User: This nanobody covers a patch of helices and adjoining loops on an RrF2 family transcriptional regulator from the Rhizobium/Agrobacterium group.

Target: MVLTRQTDIAIAALVVCTKAKGQIVQINVIAKASETTAAHVAQVTRQLARLGWLESHRGRGGGLTLSDGAETLSLGEIVQILQPSREDRKVGSRPICNVFHEAERSKFAYLDRFTIADLARDEWGGSCRENRRPVAGSQIDGTLAIRPSSNDRQHVLA

Starting nanobody, numbered sequentially: EVQLQASGGGLVQPGGSLRLSCAASGITISDFTMSWYRQAPGKQREVVATIGRFGGTRYQDSVEGRFTISRDMAKNTVYLQMNSLKPEDTAVYFCNALSYFEGRRSYWGQGTQVTVSS

Structure prediction before any mutation:
């Protein structure tokens, strides 16, 4: 799965705002973190505010904060909403079509295990669009406990 | 009209178990992120366990390994299995349904009291 530029910027913005722990984050901080222009970040974060994921604060010293409750927003939901897959098209009735539909749903079930709060803890730098290696997602379960909330928890993989 | 009916609370000794249920009507739970929150007297409401739209689960650190969130799609019901209960788990427990699809929609159930006391 390849993240669009919009989704990549959106995740960076959400992670930065989560790390700020309620402090206001200016657009330039997000632009630096996502390696893009302030204008592009402003466009993306405006969309995130319309979705209710971020709050805008106007005036001098203004910027963005993470909306209350958005810490439970999962990667699965972020990706589905910002870059809907062709899975949105209903599959045909043939058994092989269902196999592909189930594979796509399995991808989203895996992404559902991770929240923005998790990404903020794991010190995720950069973008997966540059040099990502094949992820062993067969390992859909994988002991990908390496990505859940930090070191003090035990995850049961689905 | 959306209703989330939480039940299953009660009084239990330390080390005991309870199973909470949240029966939903007016929504299909697979369209929502379903969470259990709790609020102890004098404290802020906090998220305890979450199950996402696609079935992924997450837990507060203090309950991981002891609590299990699950759902039954046929009954449109979310569960919280609470094992190895401790006095600090004493709280009113609430279920929540949250969706960000086409705007933010959030629904809360009435609370159910859980008391862990020797």
């Amino acid at each position: 799965m390849v993240l669009t530029r919009q989704t990549d910027i959106a995740i960076a913005a959400l992670v930065v705002c989560t790390k700020a722990k309620g402090q206001i984050v200016q657009i330039n901080v997000i632009a630096k973190a996502s390696e893009t222009t302030a204008a592009h970040v402003a466009q993306v974060t405006r969309q995130l505010a319309r979705l209710g994921w971020l709050e805008s604060h106007r005036g001098r010293g203004g910027g963005l904060t993470l909306s209350d409750g958005a810490e439970t927003l999962s990667l699965g939901e972020i990706v589905q909403i910002l870059q809907p897959s062709r899975e949105d098209r209903k599959v045909g009735s043939r058994p092989i079509c269902n196999v592909f539909h189930e594979a796509e749903r399995s991808k989203f079930a895996y992404l559902d295990r991770f929240t923005i709060a998790d990404l903020a803890r794991d010190e995720w730098g950069g973008s997966c669009r540059e040099n990502r290696r094949p992820v062993a997602g067969s390992q859909i379960d994988g002991t990908l406990a390496i990505r859940p909330s930090s070191n003090d928890r035990q995850h049961v993989l689905a | 009209e959306v209703q989330l009916q939480a039940s299953g609370g009660g009084l239990v000794q330390p080390g005991g178990s309870l199973r909470l249920s949240c029966a939903a009507s007016g929504i299909t739970i697979s369209d929502f992120t379903m969470s259990w929150y709790r609020q102890a007297p004098g404290k802020q409401r906090e998220v305890v366990a979450t199950i996402g739209r696609f079935g992924g689960t997450r837990y507060q650190d203090s309950v991981e390994g002891r609590f299990t969130i699950s759902r039954d799609m046929a009954k449109n019901t979310v569960y919280l299995q609470m094992n190895s209960l401790k006095p600090e788990d004493t709280a009113v427990y609430f279920c929540n349904a949250l969706s960000y699809f086409e705007g933010r929609r959030s629904y809360w159930g009435q609370g159910t009291q859980v008391t862990v006391s020797s």

Reply: Every structure and outcome here is computed by a predictive model, with no binding measured.

User: Binder Thr33 in CDR1 hydrogen-bonds to target Glu77. Hypothetically, would Thr33→Lys make binding worse or better?

Reply: Worse, by prediction. No reliable pose emerges. Despite its complementary charge, lysine may be too long here.

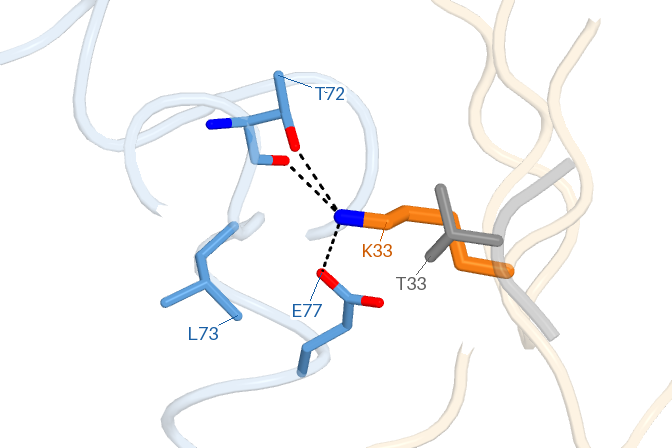
Thr33→Lys near target Thr72 and Glu77, with the old side chain gray, the new orange and target residues blue. Here and below, any dashes link polar atoms that lie close in one sampled model; some don't hold up in repeat predictions, and the text doesn't count them.

User: Binder Arg104 in CDR3 grazes target Leu51 and Asp68. How does the Arg104→Lys mutant fare against the working design?

Reply: About equally in the model, so arginine stays. Lysine hydrogen-bonds to the target's Asp68 backbone, but the two flexible cations seem interchangeable.

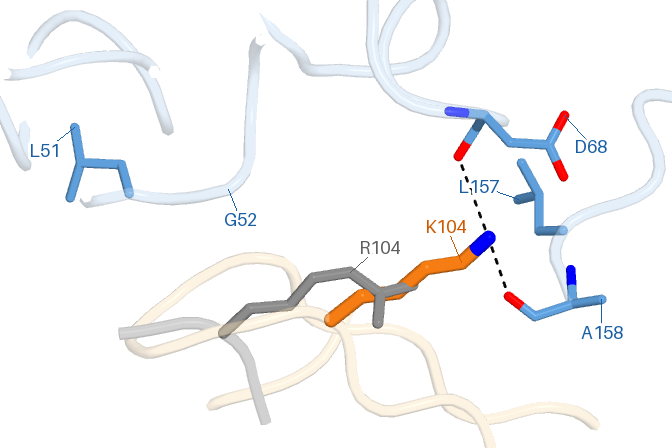
Arg104→Lys near target Leu51 and Asp68.

User: Is binding better after Arg104→Ile at that same lightly touching position, or not?

Reply: Better, yes, as predicted. Isoleucine rests against target Gly69 and Ala70, a loop that probably suits a compact hydrophobe. Binder Arg53 gains a salt bridge to target Glu77, and binder Tyr100 gains hydrogen bonds. This becomes the working design.

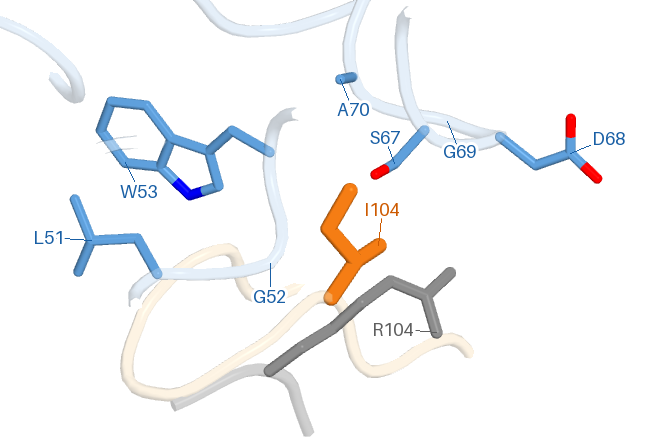
Arg104→Ile near target Gly69 and Ala70.

User: Binder Arg58 in CDR2 lies against target Arg113 and Thr115 and hydrogen-bonds to the Asp112 backbone. Does Arg58→Lys weaken binding?

Reply: Yes, it is predicted to. Lysine keeps the packing and forms a salt bridge with target Asp118, but losing the backbone bond and approaching positive target Arg121 may outweigh that.

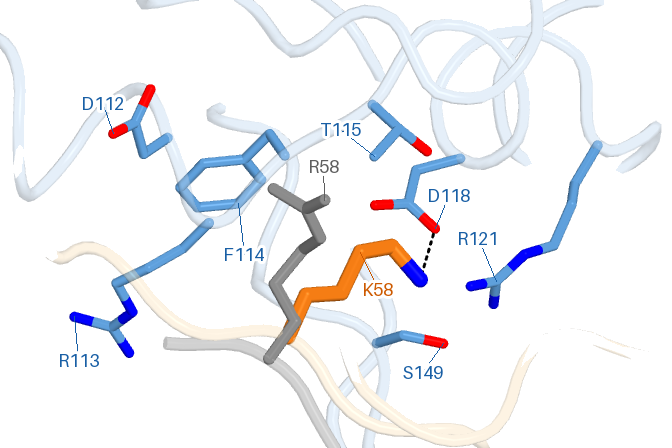
Arg58→Lys near target Asp112, Asp118 and Arg121.

User: Binder Gly55 in CDR2 skims target Ala109 and Asp112, while binder Glu102 in CDR3 brushes target Leu51. Would Gly55→Ile with Glu102→Phe be a gain or a loss?

Reply: A large predicted loss, with no dependable pose. Isoleucine might crowd the target helix, but either substitution could be responsible.

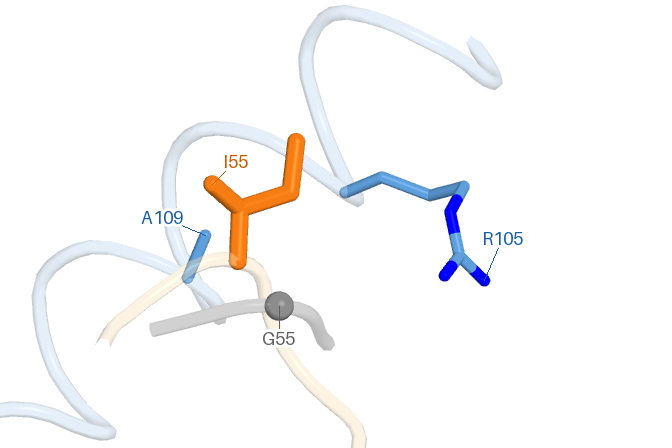
Gly55→Ile laid onto the earlier design's pose, near target Arg105 and Ala109.

User: Binder Phe54 in CDR2 nestles against target Gln80, Phe108, Ala109 and Asp112, and its backbone bonds to that aspartate. Is the Phe54→Ser mutant a weaker or stronger partner?

Reply: Far weaker, it appears from the model, which cannot place it convincingly. Serine is probably too small and polar to replace the ring between these helices.

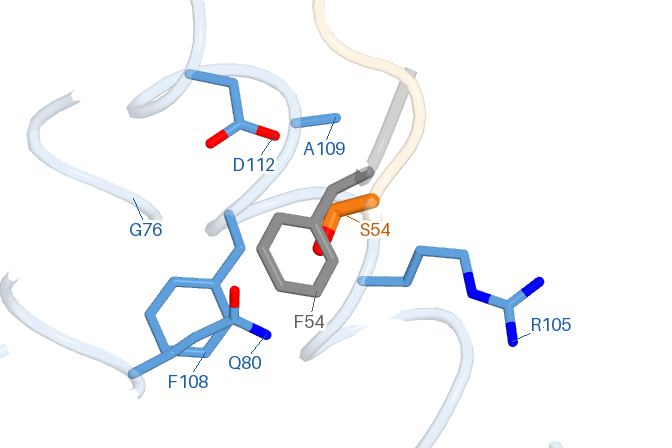
Phe54→Ser near target Gln80, Phe108 and Asp112.

User: Binder Tyr100 in CDR3 contacts target Trp53, Thr72, Leu73 and Glu77, hydrogen-bonding to the first two. Would Tyr100→Gln make binding worse or better?

Reply: Far worse, by prediction, and the pose is uncertain. Glutamine can form hydrogen bonds but presumably cannot match the ring's broad packing.

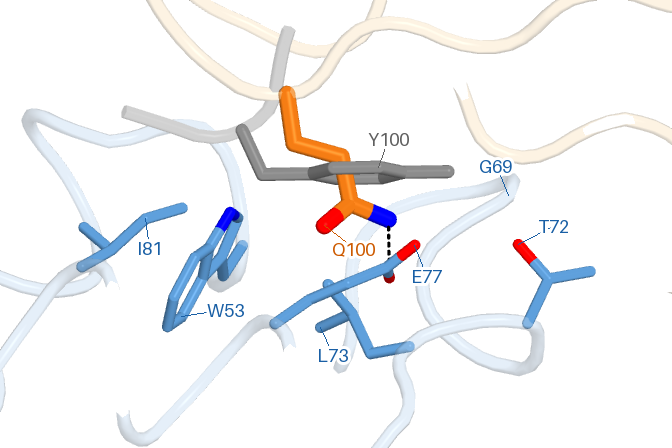
Tyr100→Gln near target Trp53, Thr72 and Leu73.

User: Back at binder Gly55, which skims target Ala109 and Asp112, how does Gly55→Pro fare?

Reply: It fares far worse computationally, without a settled pose. Proline restricts the backbone and removes its amide hydrogen, either of which could disrupt this turn.

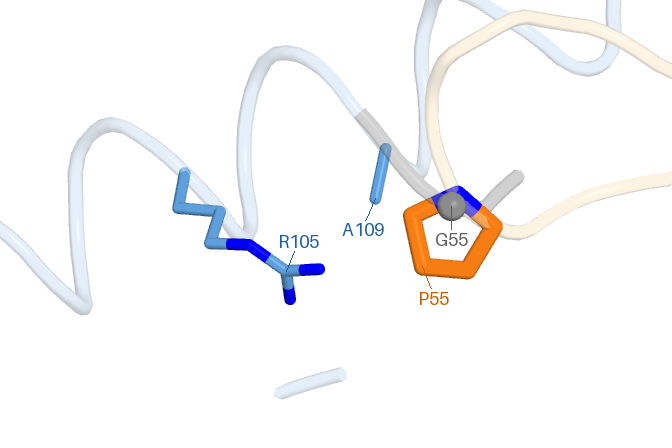
Gly55→Pro near target Arg105 and Ala109.

User: Binder Gly56 also lightly touches target Ala109 and Asp112. Is binding better after Gly56→Ile?

Reply: No, it is predicted to be worse, with no trustworthy placement. A branched side chain may crowd the helix or strain the loop.

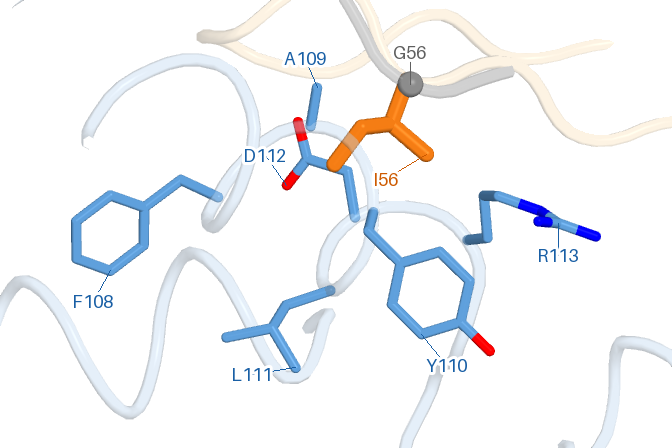
Gly56→Ile laid onto the earlier design's pose, near target Ala109 and Asp112.

User: Binder Arg53 in CDR2 forms a salt bridge with target Glu77, and hydrogen-bonds to target Gln80 and, through its own backbone, Asp112. Does Arg53→His weaken binding?

Reply: Yes, greatly, in the model. No clear pose remains. Histidine, shorter and mostly neutral, probably cannot span the glutamate and glutamine.

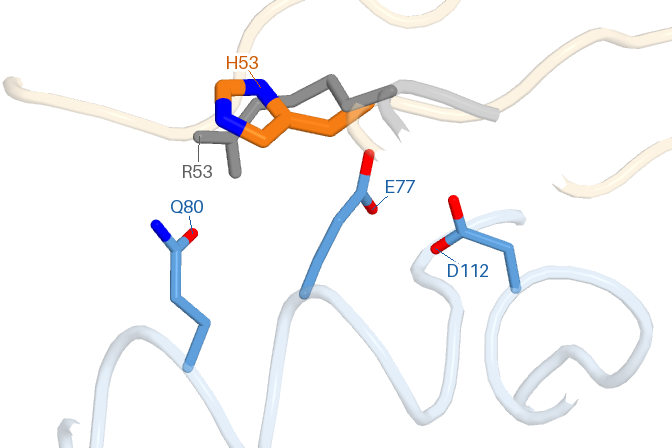
Arg53→His near target Glu77, Gln80 and Asp112.

User: Binder Gly103 bonds backbone to backbone with target Leu51, while binder Tyr100 sits against target Trp53 and Thr72. Would Tyr100→Gln with Gly103→Ala be a gain or a loss?

Reply: A large computed loss, leaving the pose unresolved. Tyr100→Gln alone does similar damage, so alanine's effect is unknown.

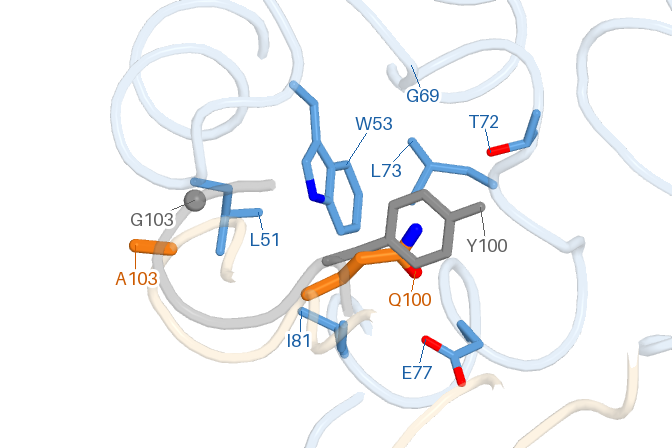
Tyr100→Gln and Gly103→Ala near target Leu51, Trp53 and Thr72.

User: In CDR3, binder Leu98 grazes target Thr72, and binder Phe101 has no consistent contact. Is the mutant with Leu98→Arg and Phe101→Val a weaker or stronger partner?

Reply: Stronger, the prediction suggests. Arginine hydrogen-bonds to target Thr72 and leans on His155, while valine meets target Ile81. Polar reach, hydrophobic fit or both may help. Both substitutions join the working design.

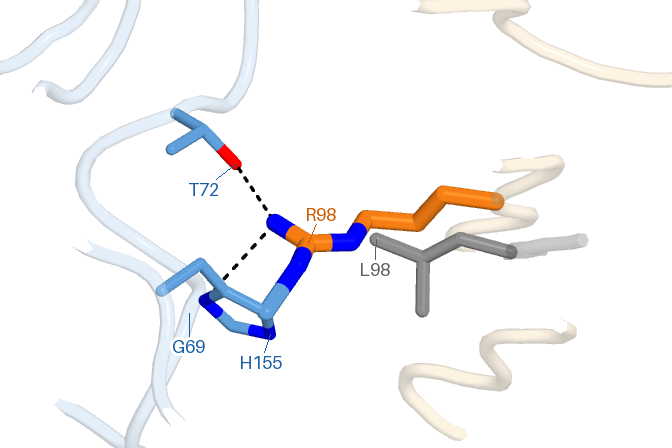
Leu98→Arg near target Gly69, Thr72 and His155.

User: Binder Tyr100 now touches target Trp53, Leu73 and Glu77, and bonds to the side chain and backbone of target Thr72. Would Tyr100→Trp make binding worse or better?

Reply: Worse, as modelled. Tryptophan preserves the packing but loses the bonds to target Thr72, suggesting that tyrosine's hydroxyl matters too. Binder Ile104 also slips off target Gly69.

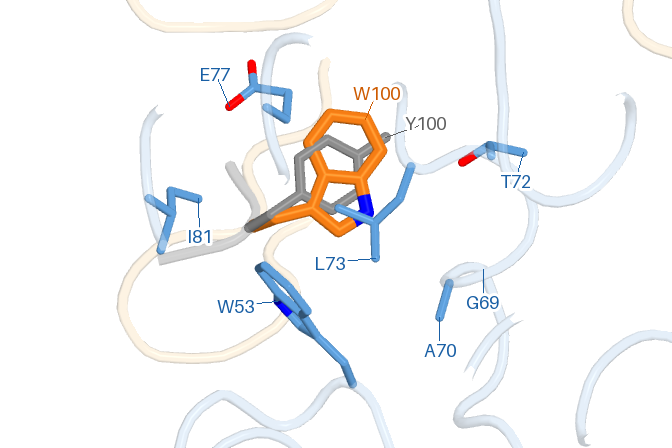
Tyr100→Trp near target Trp53, Gly69 and Thr72.

User: Binder Phe54 rests on target Gln80, Phe108 and Ala109, and binder Gly56 skims target Ala109 and Asp112. How does Phe54→Ser with Gly56→Tyr fare?

Reply: It fares far worse in the prediction. Serine hydrogen-bonds to target Asp112, and tyrosine lies against target Asp112 and Arg113. The pose shifts, and binder Arg53 loses its bonds to target Glu77 and Gln80. The new ring apparently cannot compensate for the missing one.

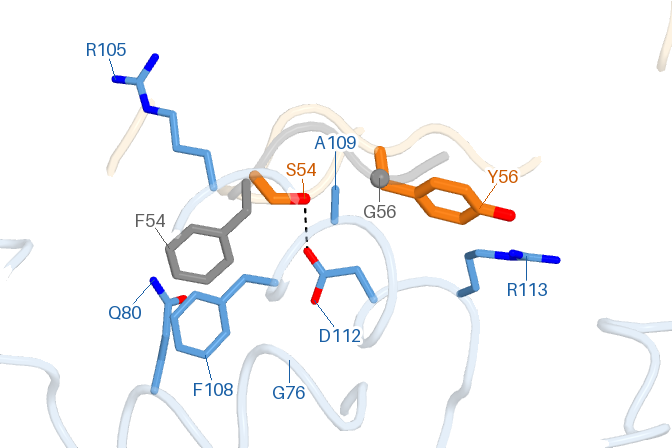
Phe54→Ser and Gly56→Tyr near target Phe108, Asp112 and Arg113.

User: Binder Arg58 still contacts target Arg113, Thr115 and the Asp112 backbone. Is binding better after Arg58→Asn, or not?

Reply: Better, yes, in the model. Asparagine stays against target Thr115 and hydrogen-bonds to target Asp118 and the Arg113 backbone. The pose shifts, bringing binder framework residues Tyr37 and Val47 onto target Glu71 and Thr72, respectively. A short, neutral amide may suit this arginine-flanked patch. The working design adopts it.

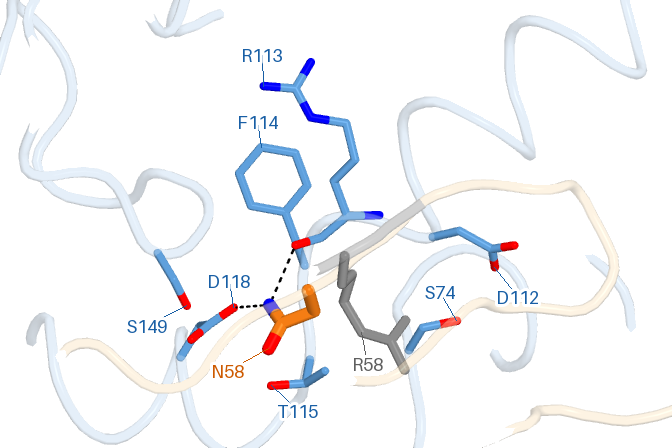
Arg58→Asn near target Arg113, Thr115 and Asp118.

User: Binder Gly52 in CDR2 hardly reaches target Asp112. Does Gly52→Phe weaken binding?

Reply: Yes, sharply, by prediction. The ring meets target Ser74 and Asp112, but the binder moves and loses those framework contacts. The added bulk probably wedges it out of position.

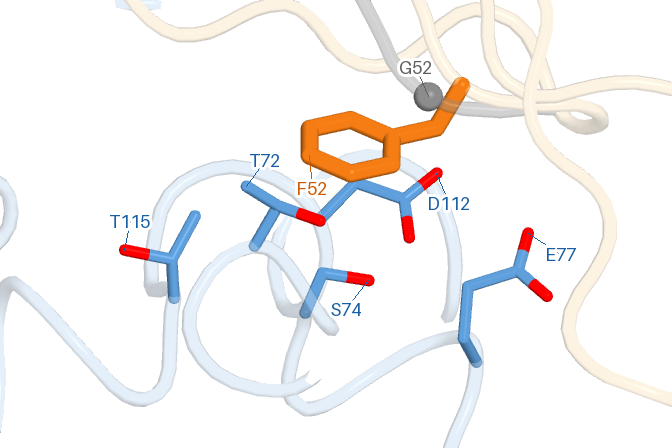
Gly52→Phe near target Ser74 and Asp112.

User: Binder Asn58 engages target Arg113, Thr115 and Asp118. Would Asn58→Lys be a gain or a loss?

Reply: A predicted loss. Lysine forms a salt bridge with target Asp118 and hydrogen-bonds to target Thr115 and Ser149, yet binder Tyr37 and Val47 lose their contacts. Its length may prevent the seating that asparagine allows.

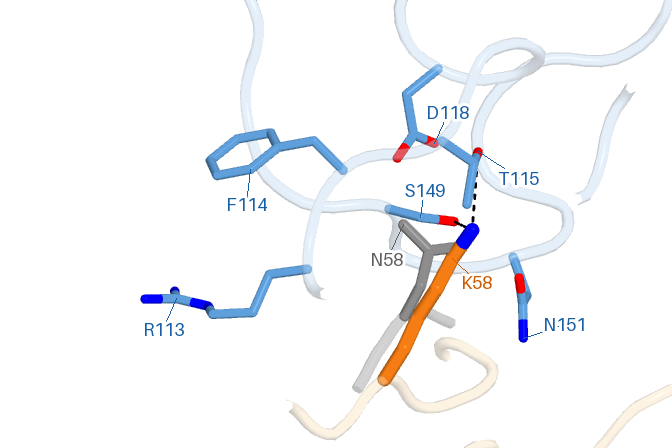
Asn58→Lys near target Thr115, Asp118 and Ser149.

User: Binder Thr33 now only brushes target Thr72 and Glu77. Is the Thr33→Ala mutant a weaker or stronger partner?

Reply: Apparently neither, as computed, so threonine stays. Alanine makes no lasting contact. Binder Phe54 gains packing against target Gly76, while binder Tyr37 and Arg98 lose their bonds to target Glu71, which may therefore be dispensable.

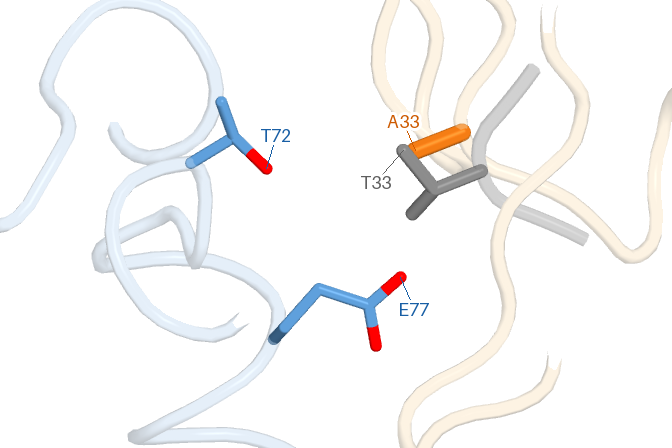
Thr33→Ala near target Thr72 and Glu77.

User: Which design is best overall?

Reply: The one carrying Arg58→Asn, Leu98→Arg, Phe101→Val and Arg104→Ile. It is predicted to bind far better than the start, with a confidently modelled interface.

Final nanobody: EVQLQASGGGLVQPGGSLRLSCAASGITISDFTMSWYRQAPGKQREVVATIGRFGGTNYQDSVEGRFTISRDMAKNTVYLQMNSLKPEDTAVYFCNARSYVEGIRSYWGQGTQVTVSS

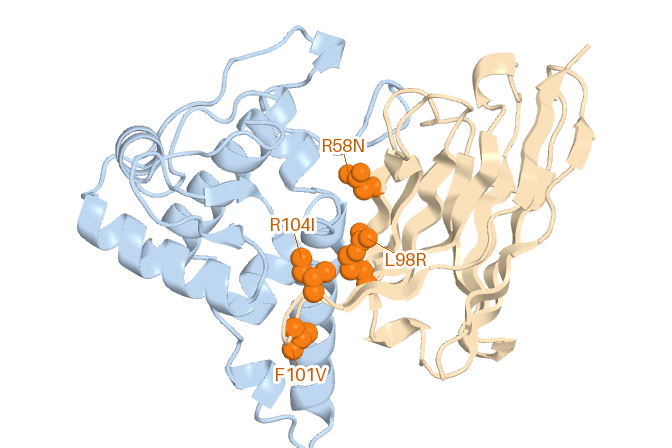
The final complex, with the target pale blue, the binder pale orange and side chains that differ from the start as orange spheres.

User: What does this target want from a binder?

Reply: The predictions favor an interface carried by CDR2 and CDR3. In CDR2, that means arginine at 53 reaching target Glu77 and Gln80, phenylalanine at 54 against target Phe108, and a short amide at 58 beside target Asp118. In CDR3, they favor tyrosine at 100, with its ring on target Trp53 and hydrogen bonds to Thr72, and a compact hydrophobe at 104. Binder Arg98 and Val101 are supported only as a pair.

They disfavor lysine at binder positions 33 and 58, and bulk or rigidity in place of binder glycines 52, 55 and 56, where the loop probably needs room to lie close to the target.